# Editing a minibinder against a CheX-like domain

The target is a chemotaxis phosphatase CheX-like domain-containing protein from Eubacteriales.

Target sequence: MKPAIDVNYINPFLMSTMSIFESMVQTKLGVGKPAAGELKFENSMFIIQVGITGQMKGQVLLVIPQENAKKIASSMMCGMQVEELDEISRSALGELGNMIMGNTATLFSNQGIIIDITPPLSMSGNKLILQADIQSIRVPMLLEGEEFFSIYICVSKN

Starting binder sequence: MKRRLRIEVDPDDDGVTVPPDEDAGYLGVTFPDDDPLIIDFEGETYEFKGKQRVKIYRRDEDER

In silico complex, binder last:
Amino acid sequence: MKPAIDVNYINPFLMSTMSIFESMVQTKLGVGKPAAGELKFENSMFIIQVGITGQMKGQVLLVIPQENAKKIASSMMCGMQVEELDEISRSALGELGNMIMGNTATLFSNQGIIIDITPPLSMSGNKLILQADIQSIRVPMLLEGEEFFSIYICVSKN
Amino acid sequence: MKRRLRIEVDPDDDGVTVPPDEDAGYLGVTFPDDDPLIIDFEGETYEFKGKQRVKIYRRDEDER
Repeated sequence: MKPAIDVNYINPFLMSTMSIFESMVQTKLGVGKPAAGELKFENSMFIIQVGITGQMKGQVLLVIPQENAKKIASSMMCGMQVEELDEISRSALGELGNMIMGNTATLFSNQGIIIDITPPLSMSGNKLILQADIQSIRVPMLLEGEEFFSIYICVSKN
Repeated sequence: MKRRLRIEVDPDDDGVTVPPDEDAGYLGVTFPDDDPLIIDFEGETYEFKGKQRVKIYRRDEDER
């Protein structure tokens, strides 16, 4: 029997994502139902990966449909139109991931759980299939009730 | 020591190989021939073309 992932290891990621999106992207997100996640995507995605070490280990992936990533980047750039994700847009999106994970580390620290995060890595591609060491939990993030992107939380206790 | 990113390309890997144990930050990436994979890390951009498996390791080489 595979051990279930503790929901308490999920909430700080979700709260941080909602908080950072509201402050940096001016976007109020809802939270969909967590489920076991498959890392196989049919569409073009922009993916932000941040590694975790310390009292927890693993990684977190923000998996964003490319068209929605353009909207996020546009919002971070004061509404400038983003036709294609260029180096500047991709860098801004990576920093968004870093801000989310930095806030997450703070929230865990407030609970007595000390973690370190790695510098963000981003990747862009179509029909990506990913394989990670740790089983992921997928959490859809909703804009006006519709999935806008998903967070894949691939972490375990150390 | 700053954590290092290591990227390997393995055109013969079919994408079902079990990731290394002690690298919880490992990420295997498979993508189609027709579409490039673009990876950005710390100001560097890497582009991969052709169907292949790109293996990303986050594990520090500095063992304490």

All structures and binding effects described here are computed, and none is measured.

## Candidate 1: Y26->V

Binder Y26 sits in the second strand and hydrogen bonds through its backbone to target Q59. Under Y26->V, the predicted affinity of this binder moves upward.

V26 keeps that bond. Binder V16 settles against target Q131, A132 and D133, while binder A24 and G25 lose contacts. Valine's branched side chain favors strands and may help this segment sit better, though the local contacts do not explain the gain. The edit is carried forward.

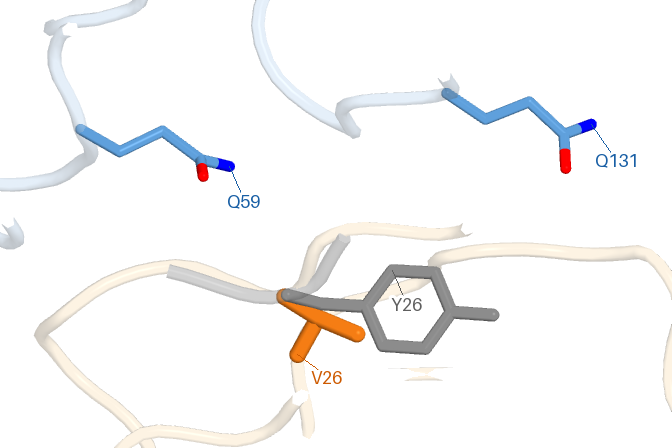
Y26->V near target Q59 and Q131, with the old side chain gray, the new one orange and target residues blue. The close-ups each come from a single predicted structure, whose polar contacts are dashed; the text goes by what most predictions agree on, which may be fewer bonds.

## Candidate 2: D14->S and L37->Q

Binder D14, in a loop, makes a backbone hydrogen bond to target Q131. Binder L37, in the third strand, grazes target M123, S124 and L128. The predicted affinity conferred by D14->S and L37->Q trails that of the best design so far by a wide margin.

S14 has no lasting target contact, and Q37 only brushes target S124, G125 and L128. Losing the loop's bond could matter, as could putting a polar amide beside a nonpolar patch. Both edits are dropped.

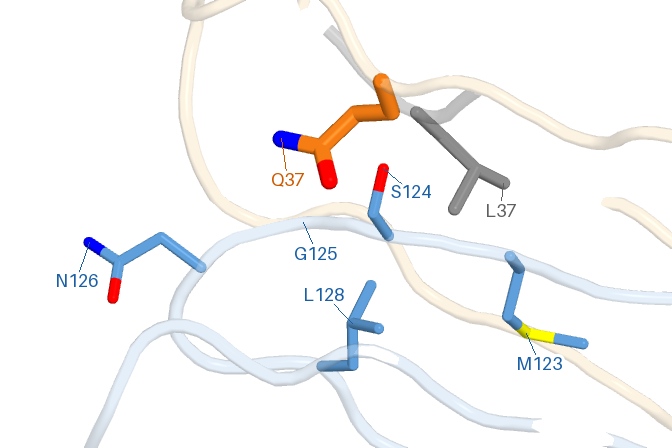
L37->Q beside target M123, S124, G125, N126 and L128.

## Candidate 3: L27->K and E42->T

Binder L27 rests on target Q59, L61, M123 and L130 from the second strand, and binder loop residue E42 lies against target P119. L27->K with E42->T leaves a much weaker binder in the prediction.

The complex cannot be placed reliably, so new contacts are unknown. A charge on a largely hydrophobic surface is a plausible cause, but this pair cannot separate it from the change at position 42. Neither edit is kept.

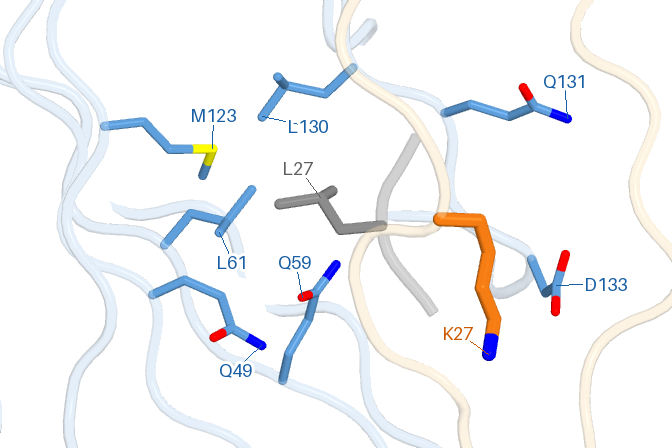
L27->K among target Q49, Q59, L61, M123, L130, Q131 and D133.

## Candidate 4: I38->V and R53->H

Binder I38 pairs its backbone with that of target S124, and binder R53, in the fifth strand, hydrogen bonds to target Q131. Following I38->V and R53->H, this binder is predicted to bind the target more weakly.

V38 preserves the pairing, but H53 makes no consistent contact, and binder V16 leaves target A132 and D133. Histidine may be too short to reach Q131, although the smaller side chain at 38 could also contribute. The pair is discarded.

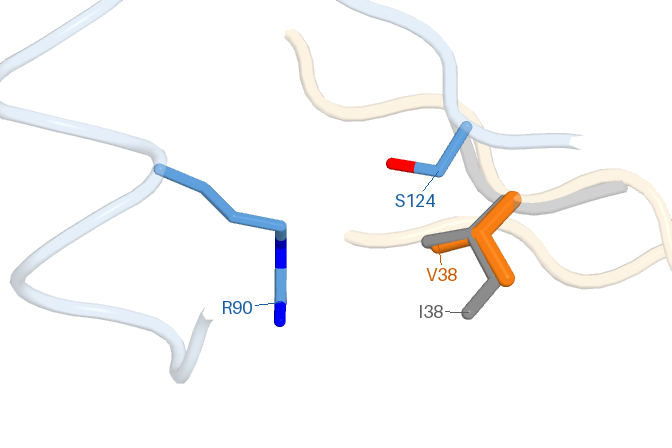
I38->V with target R90 and S124.

## Candidate 5: G25->V and D60->L

Binder G25, in the second strand, only skims target G58 and Q59. Binder D60, in a loop near the C-terminus, has no stable target contact. Relative to the best design so far, G25->V with D60->L seems to favor complex formation in the model.

V25 now packs against target G58 and Q59, and L60 covers target G51, I52, T53 and K57. Binder D23 also gains a hydrogen bond to target T53. Both new side chains probably bury surface that glycine and aspartate left uncovered, and their shares of the gain are unknown. Both are carried forward.

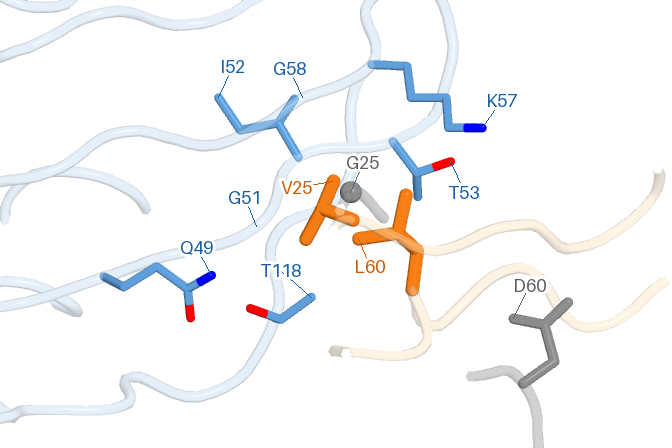
D60->L and G25->V near target Q49, G51, I52, T53, K57, G58 and T118, with the old binder laid onto the new pose.

## Candidate 6: D40->Q

Binder D40, in the third strand, forms a salt bridge with target R90 and bonds to target S122, including a backbone pairing. Under D40->Q, the computed affinity stays about where it is.

Q40 retains the pairing and hydrogen bonds to target R90, S91 and the backbone of E87. These neutral bonds apparently make up for the salt bridge. The design keeps D40.

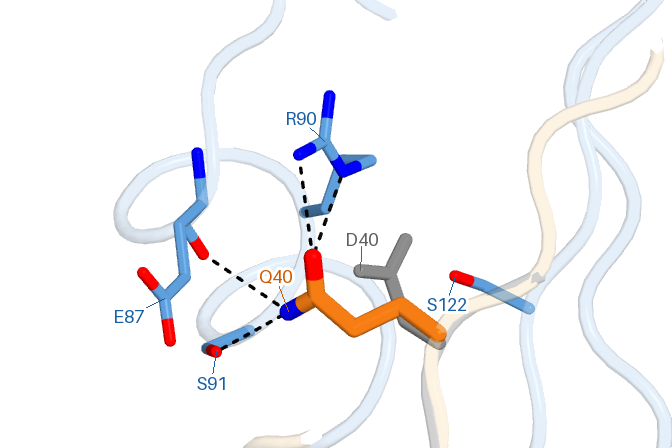
D40->Q with target E87, R90, S91 and S122.

## Candidate 7: D14->Q and R58->S

Binder D14 holds its backbone bond to target Q131. From the fifth strand, binder R58 hydrogen bonds to target Q49, T118 and the backbone of P119, and leans on L121. The predicted affinity conferred by D14->Q and R58->S trails that of the best design so far.

Q14 loses touch with the target, and S58 merely brushes target Q49. Serine is likely too short to serve arginine's partners. However, both substitutions at 14 also lose the Q131 bond, so the cause remains uncertain. Both edits are dropped.

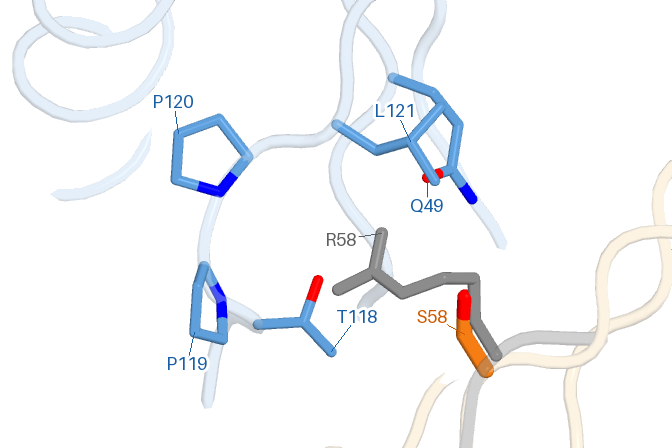
R58->S facing target Q49, T118, P119, P120 and L121.

## Candidate 8: L27->K

This candidate changes only binder L27, which now nestles against target L61, M123, L130 and A132. L27->K leaves a far weaker predicted binder.

K27 abandons that patch for target Q131 and D133, pairing with the backbone of the first and forming a salt bridge with the second. The new polar contacts apparently cannot repay the lost hydrophobic burial. This edit could therefore account for candidate 3, although E42->T remains untested alone. L27 stays.

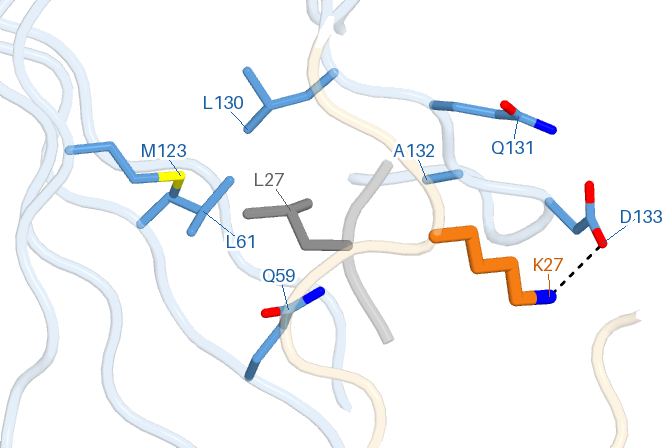
L27->K among target Q59, L61, M123, L130, Q131, A132 and D133.

## Candidate 9: P32->T

Binder P32 lies in the loop after the second strand, against target K127. Following P32->T, this binder is expected to bind about as strongly as before.

T32 makes the same contact, which suggests that proline's rigid ring is not essential here. The edit is not adopted.

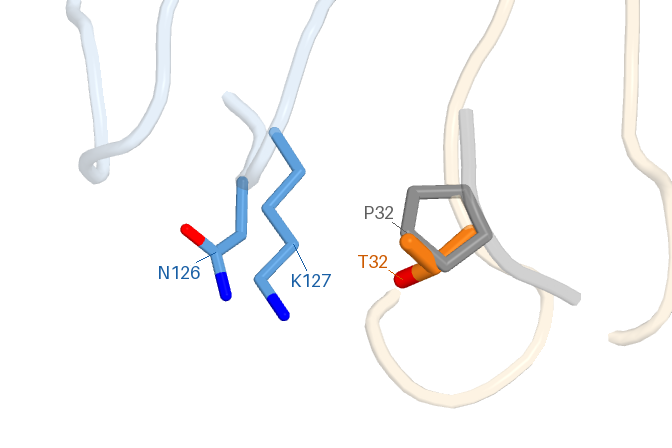
P32->T beside target N126 and K127.

## Candidate 10: I39->T

Binder I39 contacts target L121 and lies between I38 and D40, the binder residues that pair with the target's backbone. Relative to the best design so far, I39->T seems to strongly disfavor complex formation in the model.

No dependable bound arrangement emerges. Threonine keeps the branched shape but is smaller and polar, so it may spoil the nonpolar contact with L121 or unsettle the binder's own strand. I39 is retained.

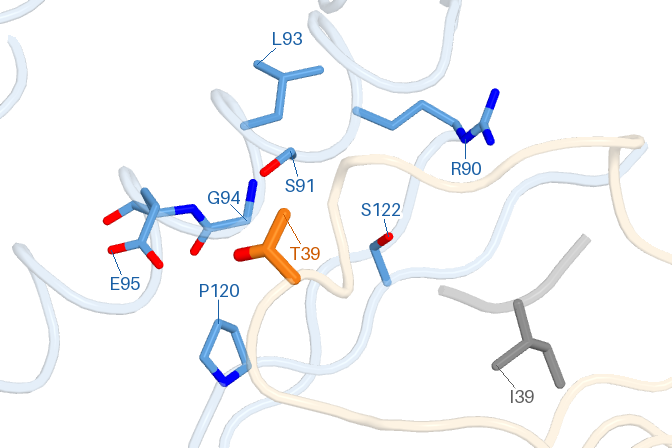
I39->T laid onto the earlier design's pose, with target R90, S91, L93, G94, E95, P120 and S122.

## Candidate 11: D23->E and L60->I

Binder loop residue D23 hydrogen bonds to target T53 and forms a salt bridge with target K57. Binder L60 covers target G51, I52, T53 and K57. Under D23->E and L60->I, the predicted affinity moves sharply downward.

E23 only grazes target T53, and I60 has no persistent contact. Charge and hydrophobicity are conserved, so length or branching probably matters at one or both positions. Neither edit is kept.

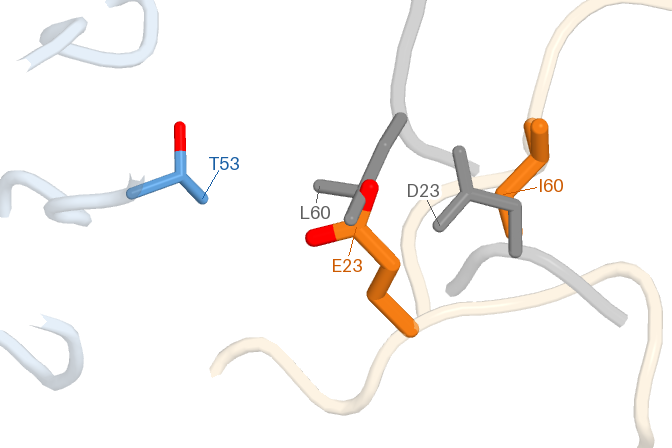
L60->I and D23->E near target T53, with the old binder laid onto the new pose.

## Candidate 12: V16->K

Binder V16 rests on target Q131 and D133 from a loop. The computed affinity conferred by V16->K falls short of that of the best design so far.

K16 makes only a glancing contact with target Q131 and forms no salt bridge with D133. Other contacts rearrange, with binder L60 leaving target G51. A long, charged side chain may sit less snugly here than a compact nonpolar one. V16 stays.

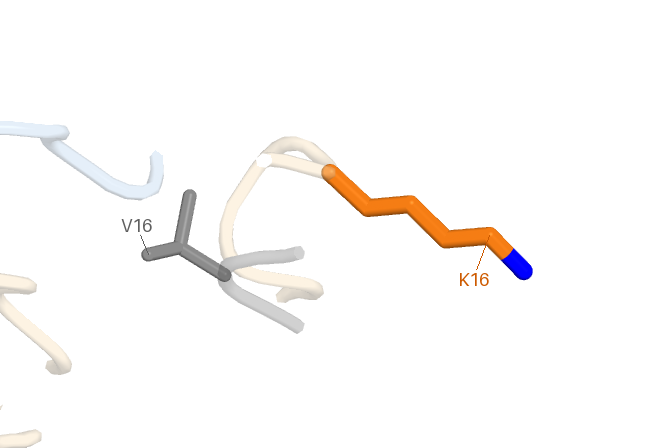
V16->K with the old binder laid onto the new pose and no target residue close enough to draw.

## Candidate 13: A24->V and R58->K

Binder A24, in the second strand, lightly touches target K57. Binder R58 bonds to target Q49, T118 and P119 and rests on L121. A24->V with R58->K leaves a stronger binder in the prediction.

V24 remains peripheral, brushing target K57 and D133. K58 keeps arginine's partners, adds a bond to the backbone of target Q49, and packs against Q49 and T118. Binder R4 and F41 also gain contact with target P119. Lysine's slimmer tip may fit better, and valine may steady the strand, but neither effect is isolated. Both edits are carried forward.

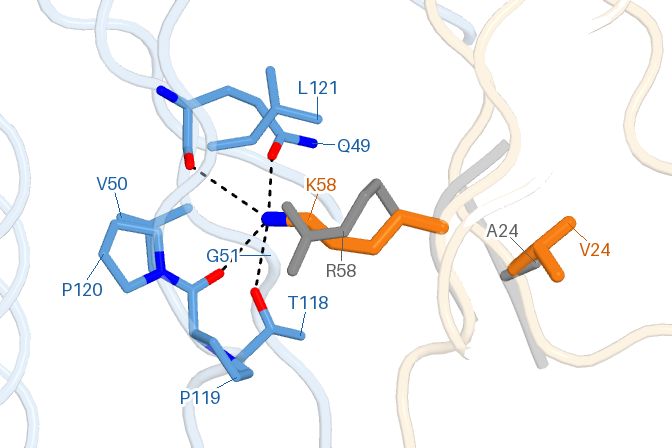
R58->K and A24->V, with target Q49, V50, G51, T118, P119, P120 and L121.

## Candidate 14: G28->M

Binder G28 pairs its backbone with that of target Q131. Following G28->M, predicted binding is about as strong as before.

M28 keeps the pairing, which needs no side chain. Binder D14 and R53 lose their bonds to target Q131, while binder L27 regains target L130. These changes may offset each other, or each may matter little. G28 stays.

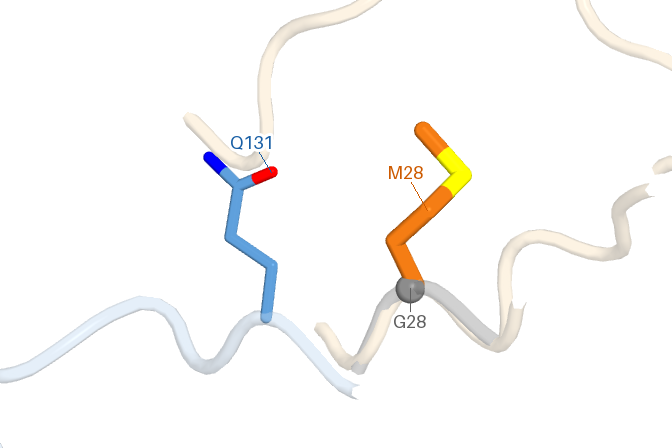
G28->M beside target Q131.

## Candidate 15: D35->E

Binder loop residue D35 touches and hydrogen bonds to target N126. Relative to the best design so far, D35->E seems to leave modelled complex formation essentially unaffected.

E35 makes the same contacts, probably because the loop can absorb the extra length. The edit is not adopted.

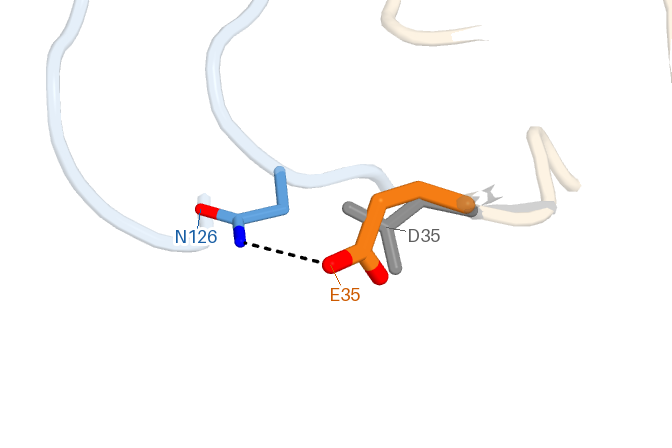
D35->E beside target N126.

## Candidate 16: V16->I

Binder V16 now lies against target Q131. Under V16->I, the predicted affinity hardly moves.

I16 lightly touches target Q131, A132 and D133. Unlike lysine, isoleucine preserves valine's branched, nonpolar character, which may explain why it is tolerated. V16 is retained.

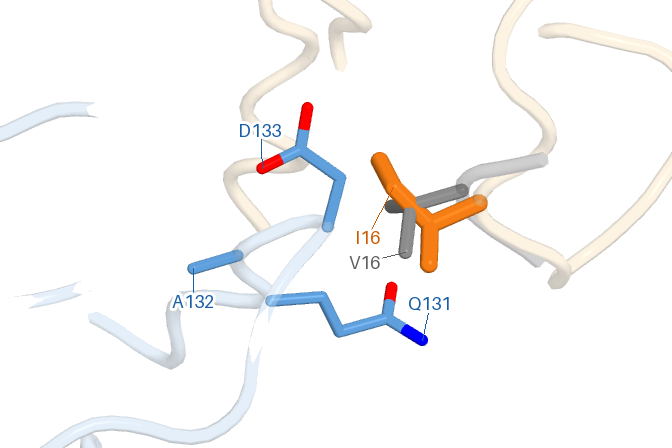
V16->I near target Q131, A132 and D133.

## The resulting design

Candidate 13 is the best overall, combining A24->V, G25->V, Y26->V, R58->K and D60->L. It is predicted to bind far better than the starting design, with a confidently modelled interface.

Final binder sequence: MKRRLRIEVDPDDDGVTVPPDEDVVVLGVTFPDDDPLIIDFEGETYEFKGKQRVKIYKRLEDER

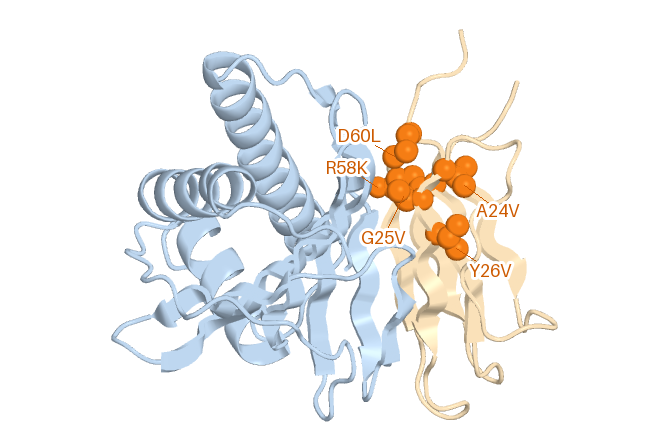
The whole final complex, with the target pale blue, the binder pale orange and side chains that differ from the start as orange spheres.

## What this target wants from a binder

The predictions favor backbone pairing along target strands: binder V26, G28 and T30 with target D133, Q131 and I129, and binder I38 and D40 with target S124 and S122. Hydrophobic side chains accompany this pairing, with binder L27 and V29 on the target patch around L61, M123 and L130, and binder I39 and F41 on target L121. Lysine at 27 and threonine at 39 are the clearest things to avoid.

Around this center, the predictions favor valine at binder position 26 and valine or isoleucine, rather than lysine, at 16. Evidence from paired edits supports valines at 24 and 25, leucine at 60 over target G51, T53 and K57, and a long hydrogen-bond donor at 58 reaching target Q49, T118 and P119. It also advises caution in replacing binder D14, L37, I38 or R53, and against combining glutamate at 23 with isoleucine at 60.

Binder positions 28, 32, 35 and 40 each tolerate the alternative tried, with no predicted gain. New polar contacts alone are a poor guide, especially when they come at the cost of hydrophobic packing.